Target, a GNAT-family acetyltransferase from Kineococcus: MIVRAMAPGDALAVAEFQTRTWDECYADLVPRAYLDAQRVPERFARWSRTLRTGARGCALAEVGGVVVGAVSWVPGELKSLYVAAGHRGSGVADRLLEHAIGTSSSTLWVFRDNARARRFYARHRFSVVDGSERVDAGTGVPEVQMSRP

Starting design, a 71-residue minibinder: MKEIKMKYNGLSLEELVEKGKKEFAEEIKSSPSDRVYKYAVVEYKGETLAMLFYKEKGKIKVYVELFPNEQ

Modelled complex:
């Protein structure tokens, strides 16, 4: 397994990966209408913008040339972390998180009902910020903030 | 191999899209698979034009997004 920074040329592969992973792992967490509207073209456009503008740190994990995980962050905040269903529990998420933020203080937002993700972040010393619940504008799904010192 | 290399060359948006579709069609002639994606990124009048070319149910389709350069 290789963890490396994304380049602009990775946008399509990461978009394909994210689309598959959301279909596999987020069907019970977000509205079907959201999944149906966010396909490879929409995700490609967003990744292209992010990678070309340098708006975030971005890295991916690959096995045998296939993307199996992706992470993005800004100073002080983890923005996204996705791992292929077939690689969950294999250390991919741990390595991506370490690459992105190391041992630094950070915040993140996670879907309130994503118990698997919340347990993972708890193992990495994150705790829910009391009173933080909001509705994610894109999905309409409740989120909570987590933080670690 | 996933990128179609394109230059602006003063073309209109429509002309760039059509040129990209032609290039995509040529590149997939020897590969009759559906669900093939290729992309192009072109600087267009101070903005970034991102295009995704794909074949779906025998038809060539293009997703187009135009967004400002950084800042």
């Amino acid at each position: 397994m290789i963890v490396r920074a994304m380049a602009p040329g990775d946008a399509l592969a990461v978009a394909e990966f994210q689309t598959r992973t959301w279909d596999e792992c987020y069907a019970d967490l977000v509205p079907r209408a959201y999944l149906d509207a966010q396909r490879v073209p929409e995700r490609f456009a967003r990744w292209s913008r992010t990678l070309r503008t340098g708006a975030r740190g971005c890295a991916l994990a690959e096995v045998g040339g296939v993307v199996v995980g992706a992470v993005s962050w800004v100073p002080g905040e983890l923005k996204s972390l996705y791992v292929a269903a077939g690689h969950r529990g294999s250390g991919v998420a741990d390595r991506l998180l370490e690459h992105a933020i190391g041992t630094s203080s950070s915040t993140l937002w996670v879907f309130r009902d994503n118990a698997r993700a919340r347990r993972f972040y708890a193992r990495h010393r994150f705790s829910v910020v009391d009173g933080s619940e909001r509705v994610d504008a894109g999905t309409g799904v409740p989120e909570v903030q987590m933080s670690r010192p | 191999m996933k990128e179609i290399k394109m230059k602006y060359n003063g073309l209109s948006l429509e002309e760039l899209v059509e040129k990209g579709k032609k290039e995509f069609a040529e590149e997939i002639k020897s590969s009759p698979s559906d669900r093939v994606y290729k992309y192009a990124v072109v600087e267009y009048k101070g903005e970034t034009l991102a295009m995704l070319f794909y074949k779906e149910k025998g038809k060539i389709k293009v997703y187009v997004e135009l967004f400002p350069n950084e800042q």

The site lay on the target's helices and comprised Pro8, Leu12, Ala13, Glu16, Val40, Pro41, Phe44, Ala45, Ser48, Arg49, Arg52 and Thr53. All structures and binding changes described here were predicted by computation, and none was observed experimentally. Every substitution was made in the binder, each time on the best design so far. The starting design could not be placed on the target with confidence.

Relative to the starting design, Tyr39Phe + Leu52Ala + Tyr54Ile was predicted to bind worse. It removed a hydroxyl from the first strand and shrank two side chains on the second. Neither design had a reliable pose, so contacts could not explain the difference.

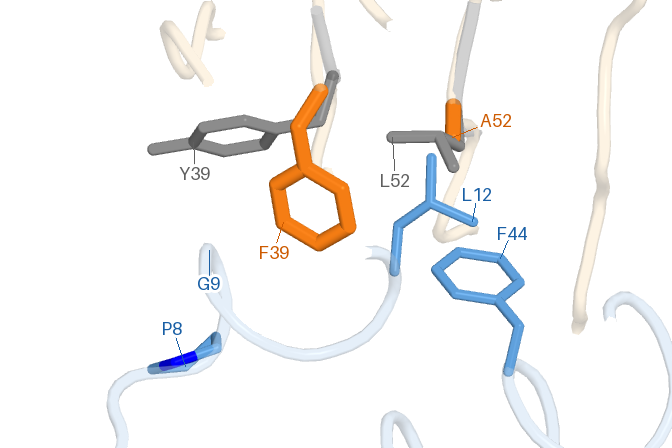
Leu52Ala and Tyr39Phe near target Pro8, Leu12 and Phe44, with the old binder overlaid on the new pose; in close-ups, old side chains are gray, new ones orange and target residues blue. Here and below, any dashes link polar atoms that lie close in one sampled model; the discussion ignores those that don't recur across predictions.

Phe67Met probably left the binder holding the target less tightly. A flexible, nonpolar chain replaced a ring on the third strand, and the binding mode remained uncertain.

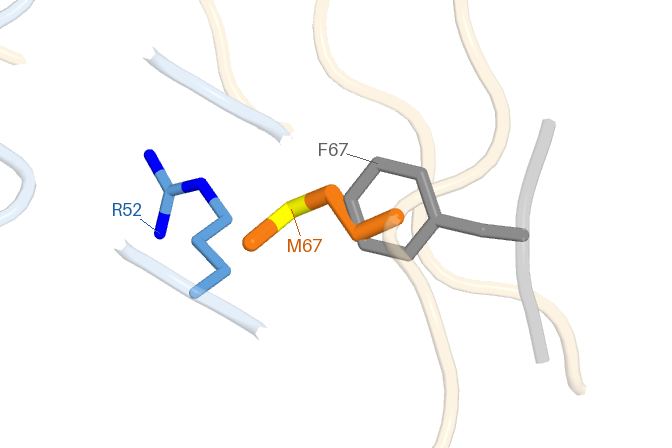
Phe67Met near target Arg52, with the old binder overlaid on the new pose.

Against the starting design, Tyr63Phe likely lost on binding. Only a hydroxyl was removed from the third strand, but without a dependable pose its role could not be read.

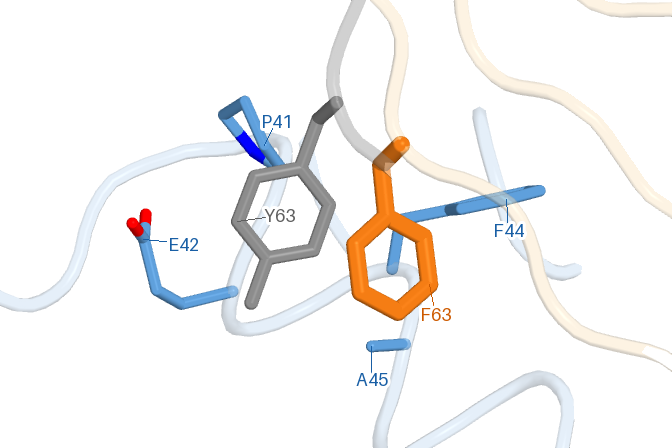
Tyr63Phe with target Pro41, Glu42, Phe44 and Ala45.

Phe67Gln + Asn69Asp + Glu70Leu was predicted to bind worse than the start. It made the end of the third strand more polar and moved a negative charge along the following loop, without defining an interface.

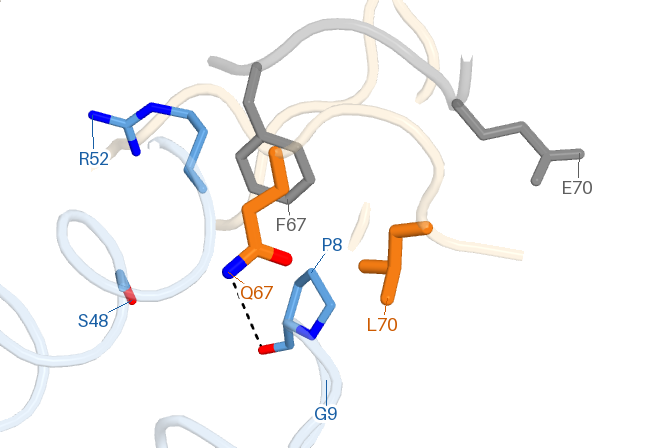
Phe67Gln and Glu70Leu near target Pro8, Ser48 and Arg52, with the old binder overlaid on the new pose.

Lys2Gln + Tyr37Asn + Asn69His probably weakened the binder's hold. The N-terminal loop lost a positive charge, the first strand lost a ring and the C-terminal loop gained an imidazole. The placement stayed unresolved.

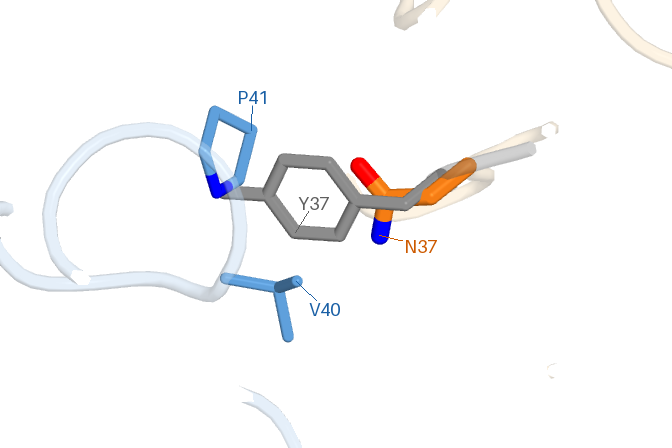
Tyr37Asn near target Val40 and Pro41, with the old binder overlaid on the new pose.

Tyr37Arg + Phe67Asn likely lost to the starting design on binding. Two aromatic strand residues became charged or polar, and no trustworthy contacts emerged.

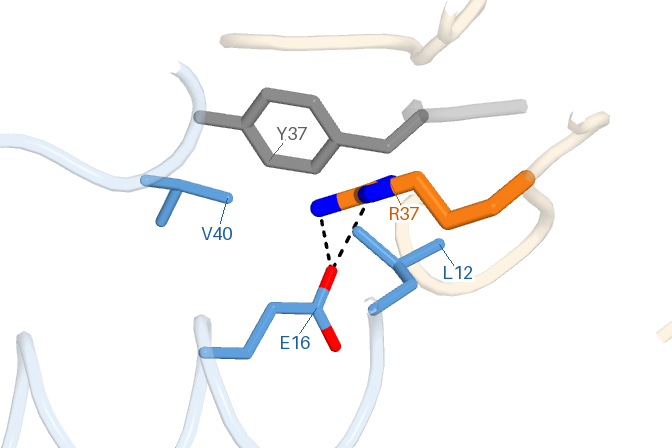
Tyr37Arg with target Leu12, Glu16 and Val40.

Compared with the start, Thr48Asp + Phe67Gln was expected to bind worse. An acid on the second strand and an amide on the third still left the binder's position in doubt.

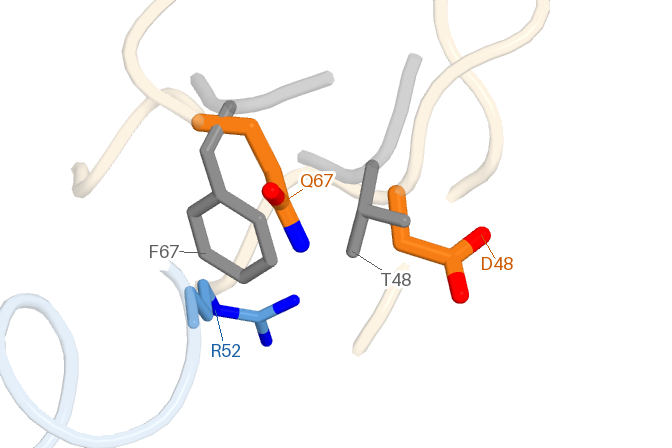
Phe67Gln and Thr48Asp near target Arg52, with the old binder overlaid on the new pose.

Tyr39Arg + Leu52Arg + Pro68Val probably left the binder attached less tightly. It put two long, positive side chains on adjacent strands and removed a loop proline. No credible pose resulted, and the starting design was retained.

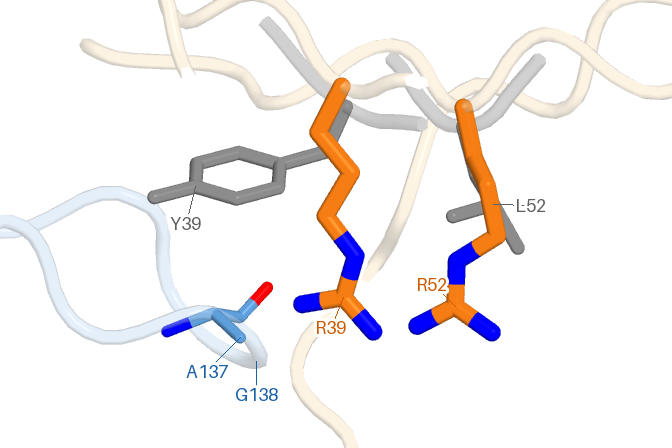
Leu52Arg and Tyr39Arg near target Ala137 and Gly138, with the old binder overlaid on the new pose.

Against the starting design, Tyr39Asn + Tyr54Glu likely won on binding by a wide margin. A confident pose appeared, in which the binder's Asn39 lay against target Leu12 and Phe44, while its Glu54 just grazed target Pro41. Removing two bulky rings may have let the sheet settle onto the helices, although the two effects were not separated. This variant became the best design so far.

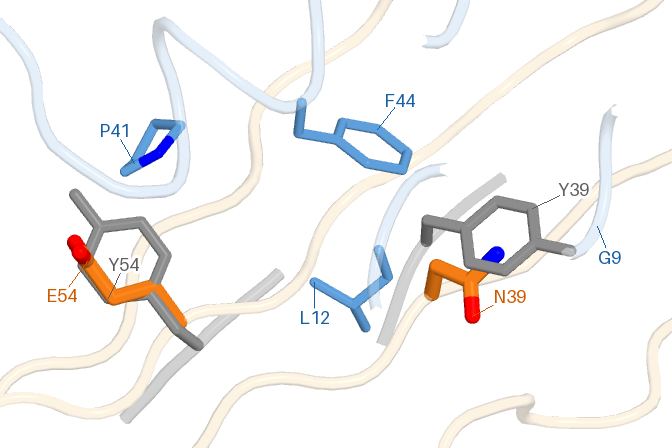
Tyr39Asn and Tyr54Glu with target Gly9, Leu12, Pro41 and Phe44.

Relative to that design, Gly20Ala + Asn39Tyr + Glu65Ala was predicted to bind far worse, and the pose became unreliable. The binder's helical Gly20 had made no lasting contact, but its Asn39 had met target Leu12 and Phe44, and its Glu65 had formed a salt bridge with target Arg49. Crowding by the restored tyrosine and loss of the charge pair were both plausible causes.

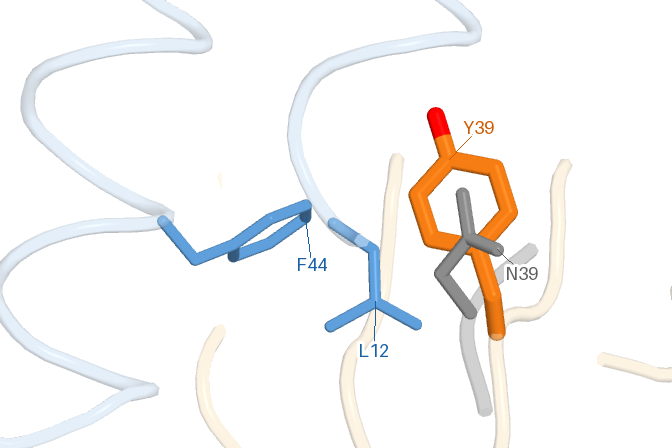
Asn39Tyr with target Leu12 and Phe44.

Ala50Val probably left the binder holding the target more tightly, and it was carried forward. The alanine, on the second strand, had made no consistent contact, whereas the valine reached target Pro8 and Phe44, suggesting that its extra methyl groups filled a nonpolar gap. The pose also shifted. The binder's Asn39 left target Phe44 and hydrogen-bonded to the backbone of target Gly9, and its Lys2 left target Leu12. Its Glu65 gave up target Arg49, lying instead against target Phe44 and Ser48 and pairing with target Arg52.

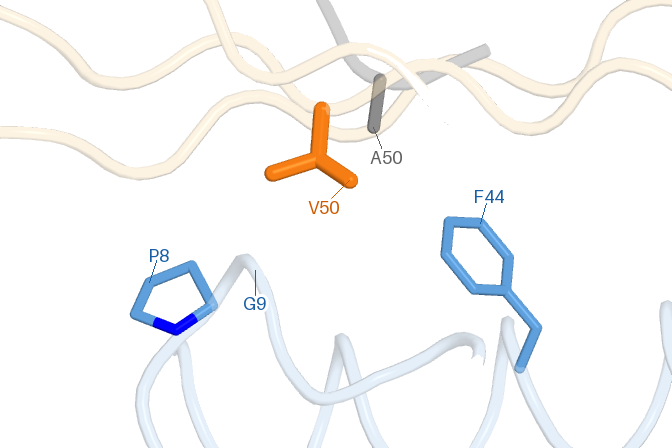
Ala50Val with target Pro8, Gly9 and Phe44.

Against the best design so far, Tyr37Trp + Glu65Asp + Phe67Tyr likely lost heavily on binding. The binder's Tyr37 had covered target Leu12, Val40 and Pro41, its Glu65 had reached target Arg52, and its Phe67 had rested on target Pro8, Ser48, Leu51 and Arg52. Each replacement kept the chemical class, yet the binder could no longer be placed reliably. Larger rings or a shorter acid may have spoiled a close fit.

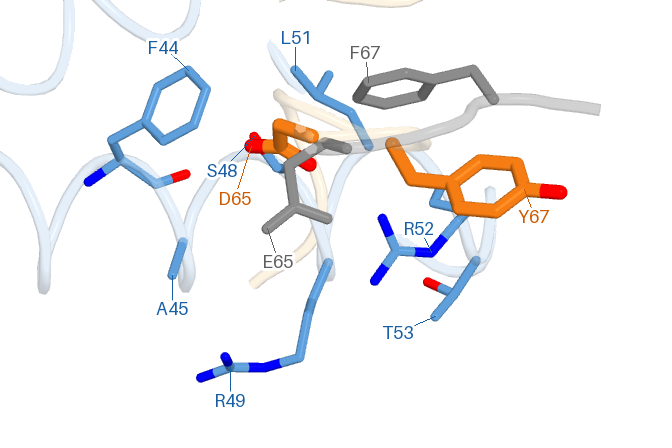
Phe67Tyr and Glu65Asp near target Phe44, Ser48, Arg49 and Arg52, with the variant overlaid on the earlier pose.

Tyr37Asp + Tyr63Leu + Phe67Leu was predicted to bind far worse than the best design so far, with no dependable pose. Three interface rings went at once, including the binder's Tyr63, which had contacted target Pro41 and Phe44. An aspartate would be poorly suited to the nonpolar patch that binder Tyr37 had covered, though no single substitution could be blamed.

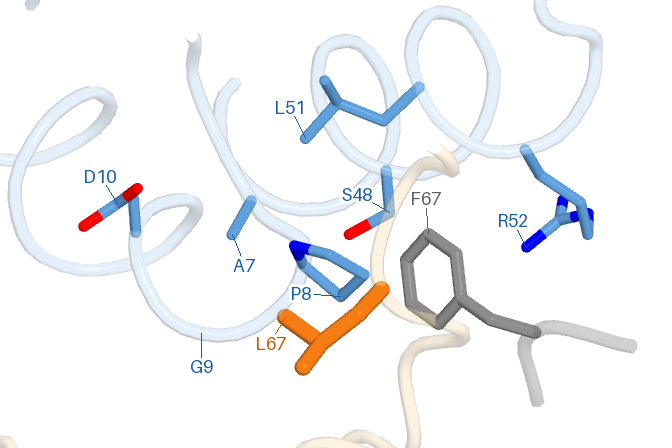
Phe67Leu near target Pro8, Ser48, Leu51 and Arg52, with the variant overlaid on the earlier pose.

Tyr8Asn + Leu66Phe + Phe67Leu probably tightened binding, and it became the best design so far. The binder's loop position 8 had no persistent contact before or after, and position 66 lost a marginal one with target Arg52. Binder Leu67 lay along target Ser48, Arg49 and Arg52, giving up the ring's contacts with target Pro8 and Leu51.

The pose shifted again. The binder's Lys2 gained target Leu12 and Ala13, its Asn39 traded the backbone hydrogen bond for contact with target Phe44, and its Val50 left target Pro8. Its Glu65 moved off target Phe44 and paired with target Arg49 once more. The smaller leucine may have allowed this reseating, but it was not tested alone. Its presence here suggested that the preceding failure owed more to the loss of the two tyrosines.

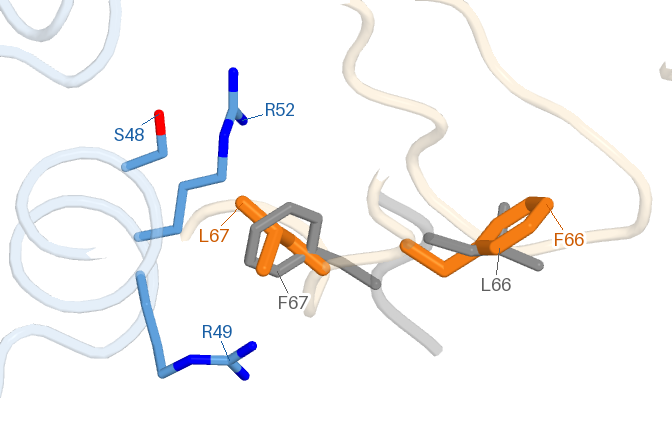
Phe67Leu and Leu66Phe near target Ser48, Arg49 and Arg52, with the old binder overlaid on the new pose.

Against this design, Glu65Ala + Leu67Phe likely lost on binding by a large margin. The binder's Ala65 could not form the salt bridge with target Arg49 and only brushed target Ser48. Its Phe67 returned to target Pro8 and Leu51, and the pose moved, bringing binder Val50 back to target Pro8. Binder Lys2 lost target Leu12 and Ala13, and binder Asn39 lost target Phe44. The missing charge and the reseating could both have contributed.

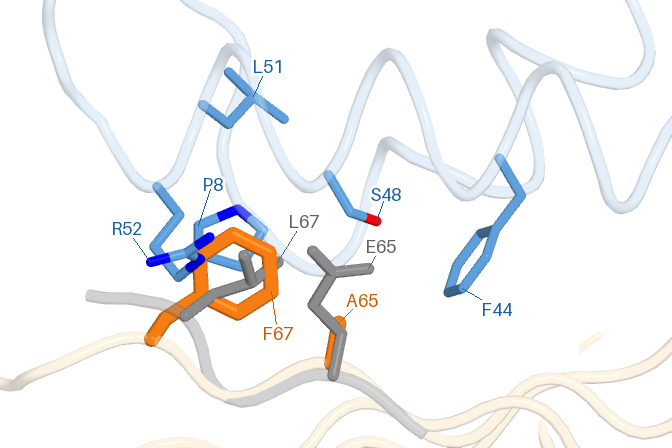
Leu67Phe and Glu65Ala near target Pro8, Phe44, Ser48 and Arg52, with the old binder overlaid on the new pose.

Relative to the best design so far, Val50Ser + Glu70Asn was predicted to bind about the same, and it was not kept. The serine retained only a slight touch on target Phe44, and the asparagine lost the glutamate's contact with target Pro8 and salt bridge with target Arg52. A new hydrogen bond from the backbone of binder Phe66 to target Arg49 may have compensated, or the lost contacts may have mattered little in this pose.

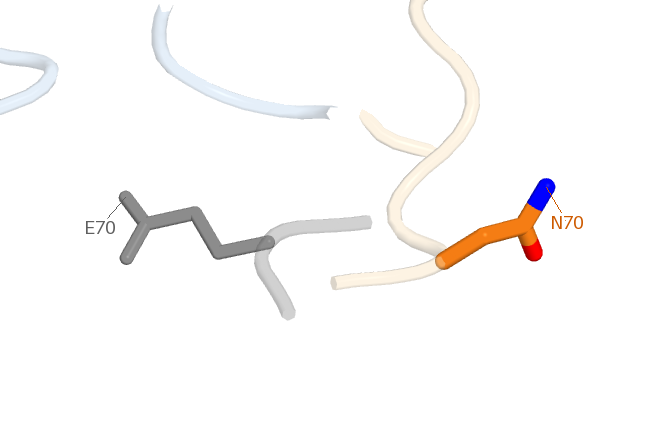
Glu70Asn, with the old binder overlaid on the new pose and no target residue close enough to be drawn.

Tyr37Ser + Glu54Asp + Leu67Phe probably left the binder holding the target far less tightly, and its placement became uncertain. Serine was too small to cover target Leu12, Val40 and Pro41 as the tyrosine had. The shortened acid at binder position 54 had made only a glancing contact with target Pro41, while the restored ring may have fitted less well than leucine along target Ser48, Arg49 and Arg52.

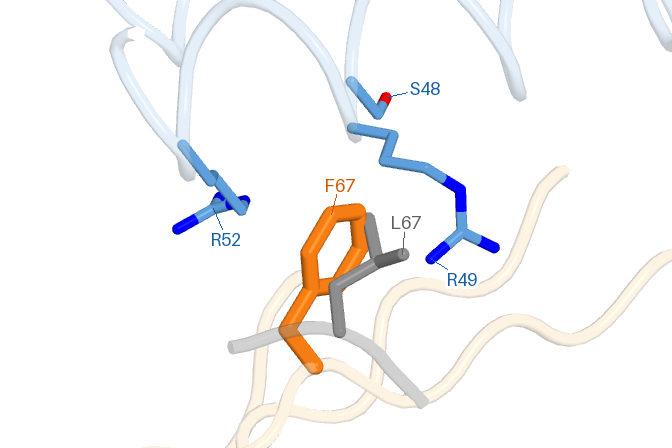
Leu67Phe near target Ser48, Arg49 and Arg52, with the variant overlaid on the earlier pose.

Against the best design so far, Lys38Ile + Val50Glu + Glu65Gln likely lost badly on binding, leaving no reliable pose. The binder's Lys38 had only skimmed target Leu12. The other two substitutions put a charge where valine had met target Phe44 and neutralized the partner of target Arg49, and either could have been costly.

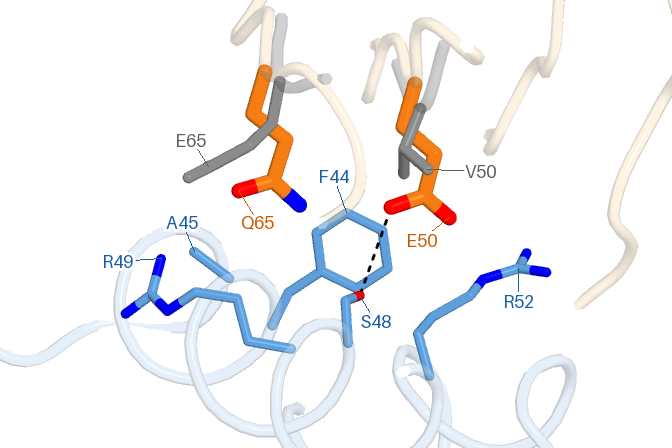
Val50Glu and Glu65Gln with target Phe44, Ser48, Arg49 and Arg52.

Lys2Val + Leu52Val was predicted to bind far worse than the best design so far, again without a well-defined pose. The binder's Lys2 had lain across target Leu12 and Ala13 and formed a salt bridge with target Glu16, while its Leu52 had contacted target Leu12, Pro41 and Phe44. Valine lacked the charge of the first and presumably the reach of both.

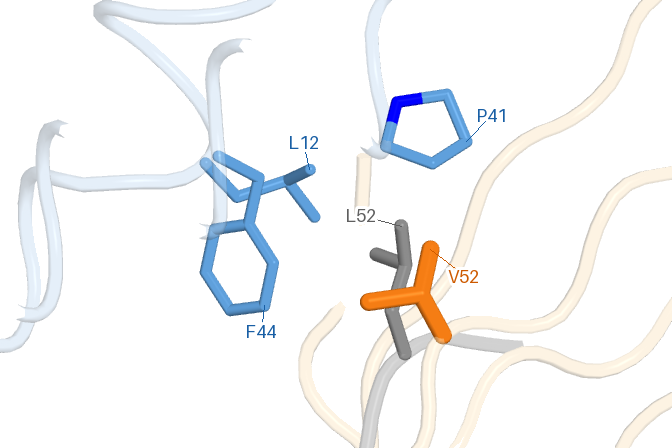
Leu52Val with target Leu12, Pro41 and Phe44.

The best design overall carried Tyr8Asn + Tyr39Asn + Ala50Val + Tyr54Glu + Leu66Phe + Phe67Leu. It had a confidently modelled interface and was predicted to bind far better than the start.

Final design: MKEIKMKNNGLSLEELVEKGKKEFAEEIKSSPSDRVYKNAVVEYKGETLVMLFEKEKGKIKVYVEFLPNEQ

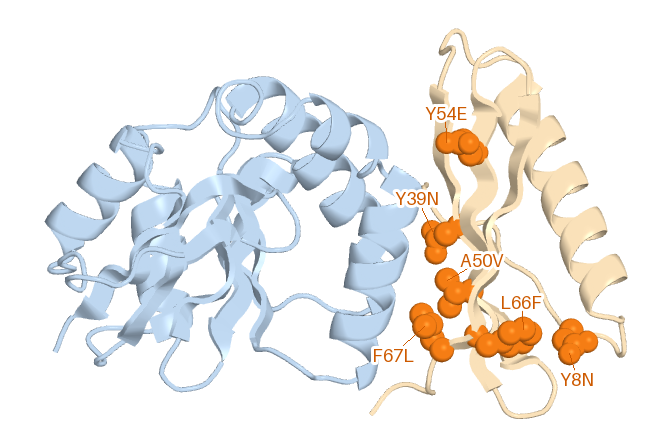
The final complex, with the target in pale blue, the binder in pale orange and side chains that differ from the start as orange spheres.

The predictions favored a binder sheet that covered the target's nonpolar patch of Leu12, Val40, Pro41 and Phe44, using tyrosines at binder positions 37 and 63, leucine at 52 and a compact asparagine at 39. Valine was preferred to alanine at binder position 50, although serine was tolerated in a later pose. Around this patch, they favored binder Lys2 opposite target Glu16, binder Glu65 opposite target Arg49, and binder Leu67 along target Ser48, Arg49 and Arg52. The salt bridge from binder Glu70 to target Arg52 appeared dispensable.

Variants were disfavored when they replaced binder Tyr37, shortened Leu52, restored a ring at 39 or 67, put a charge at 50, removed the charge at 2, or shortened or neutralized Glu65. Because these substitutions came in combinations, the case against any one of them remained an inference.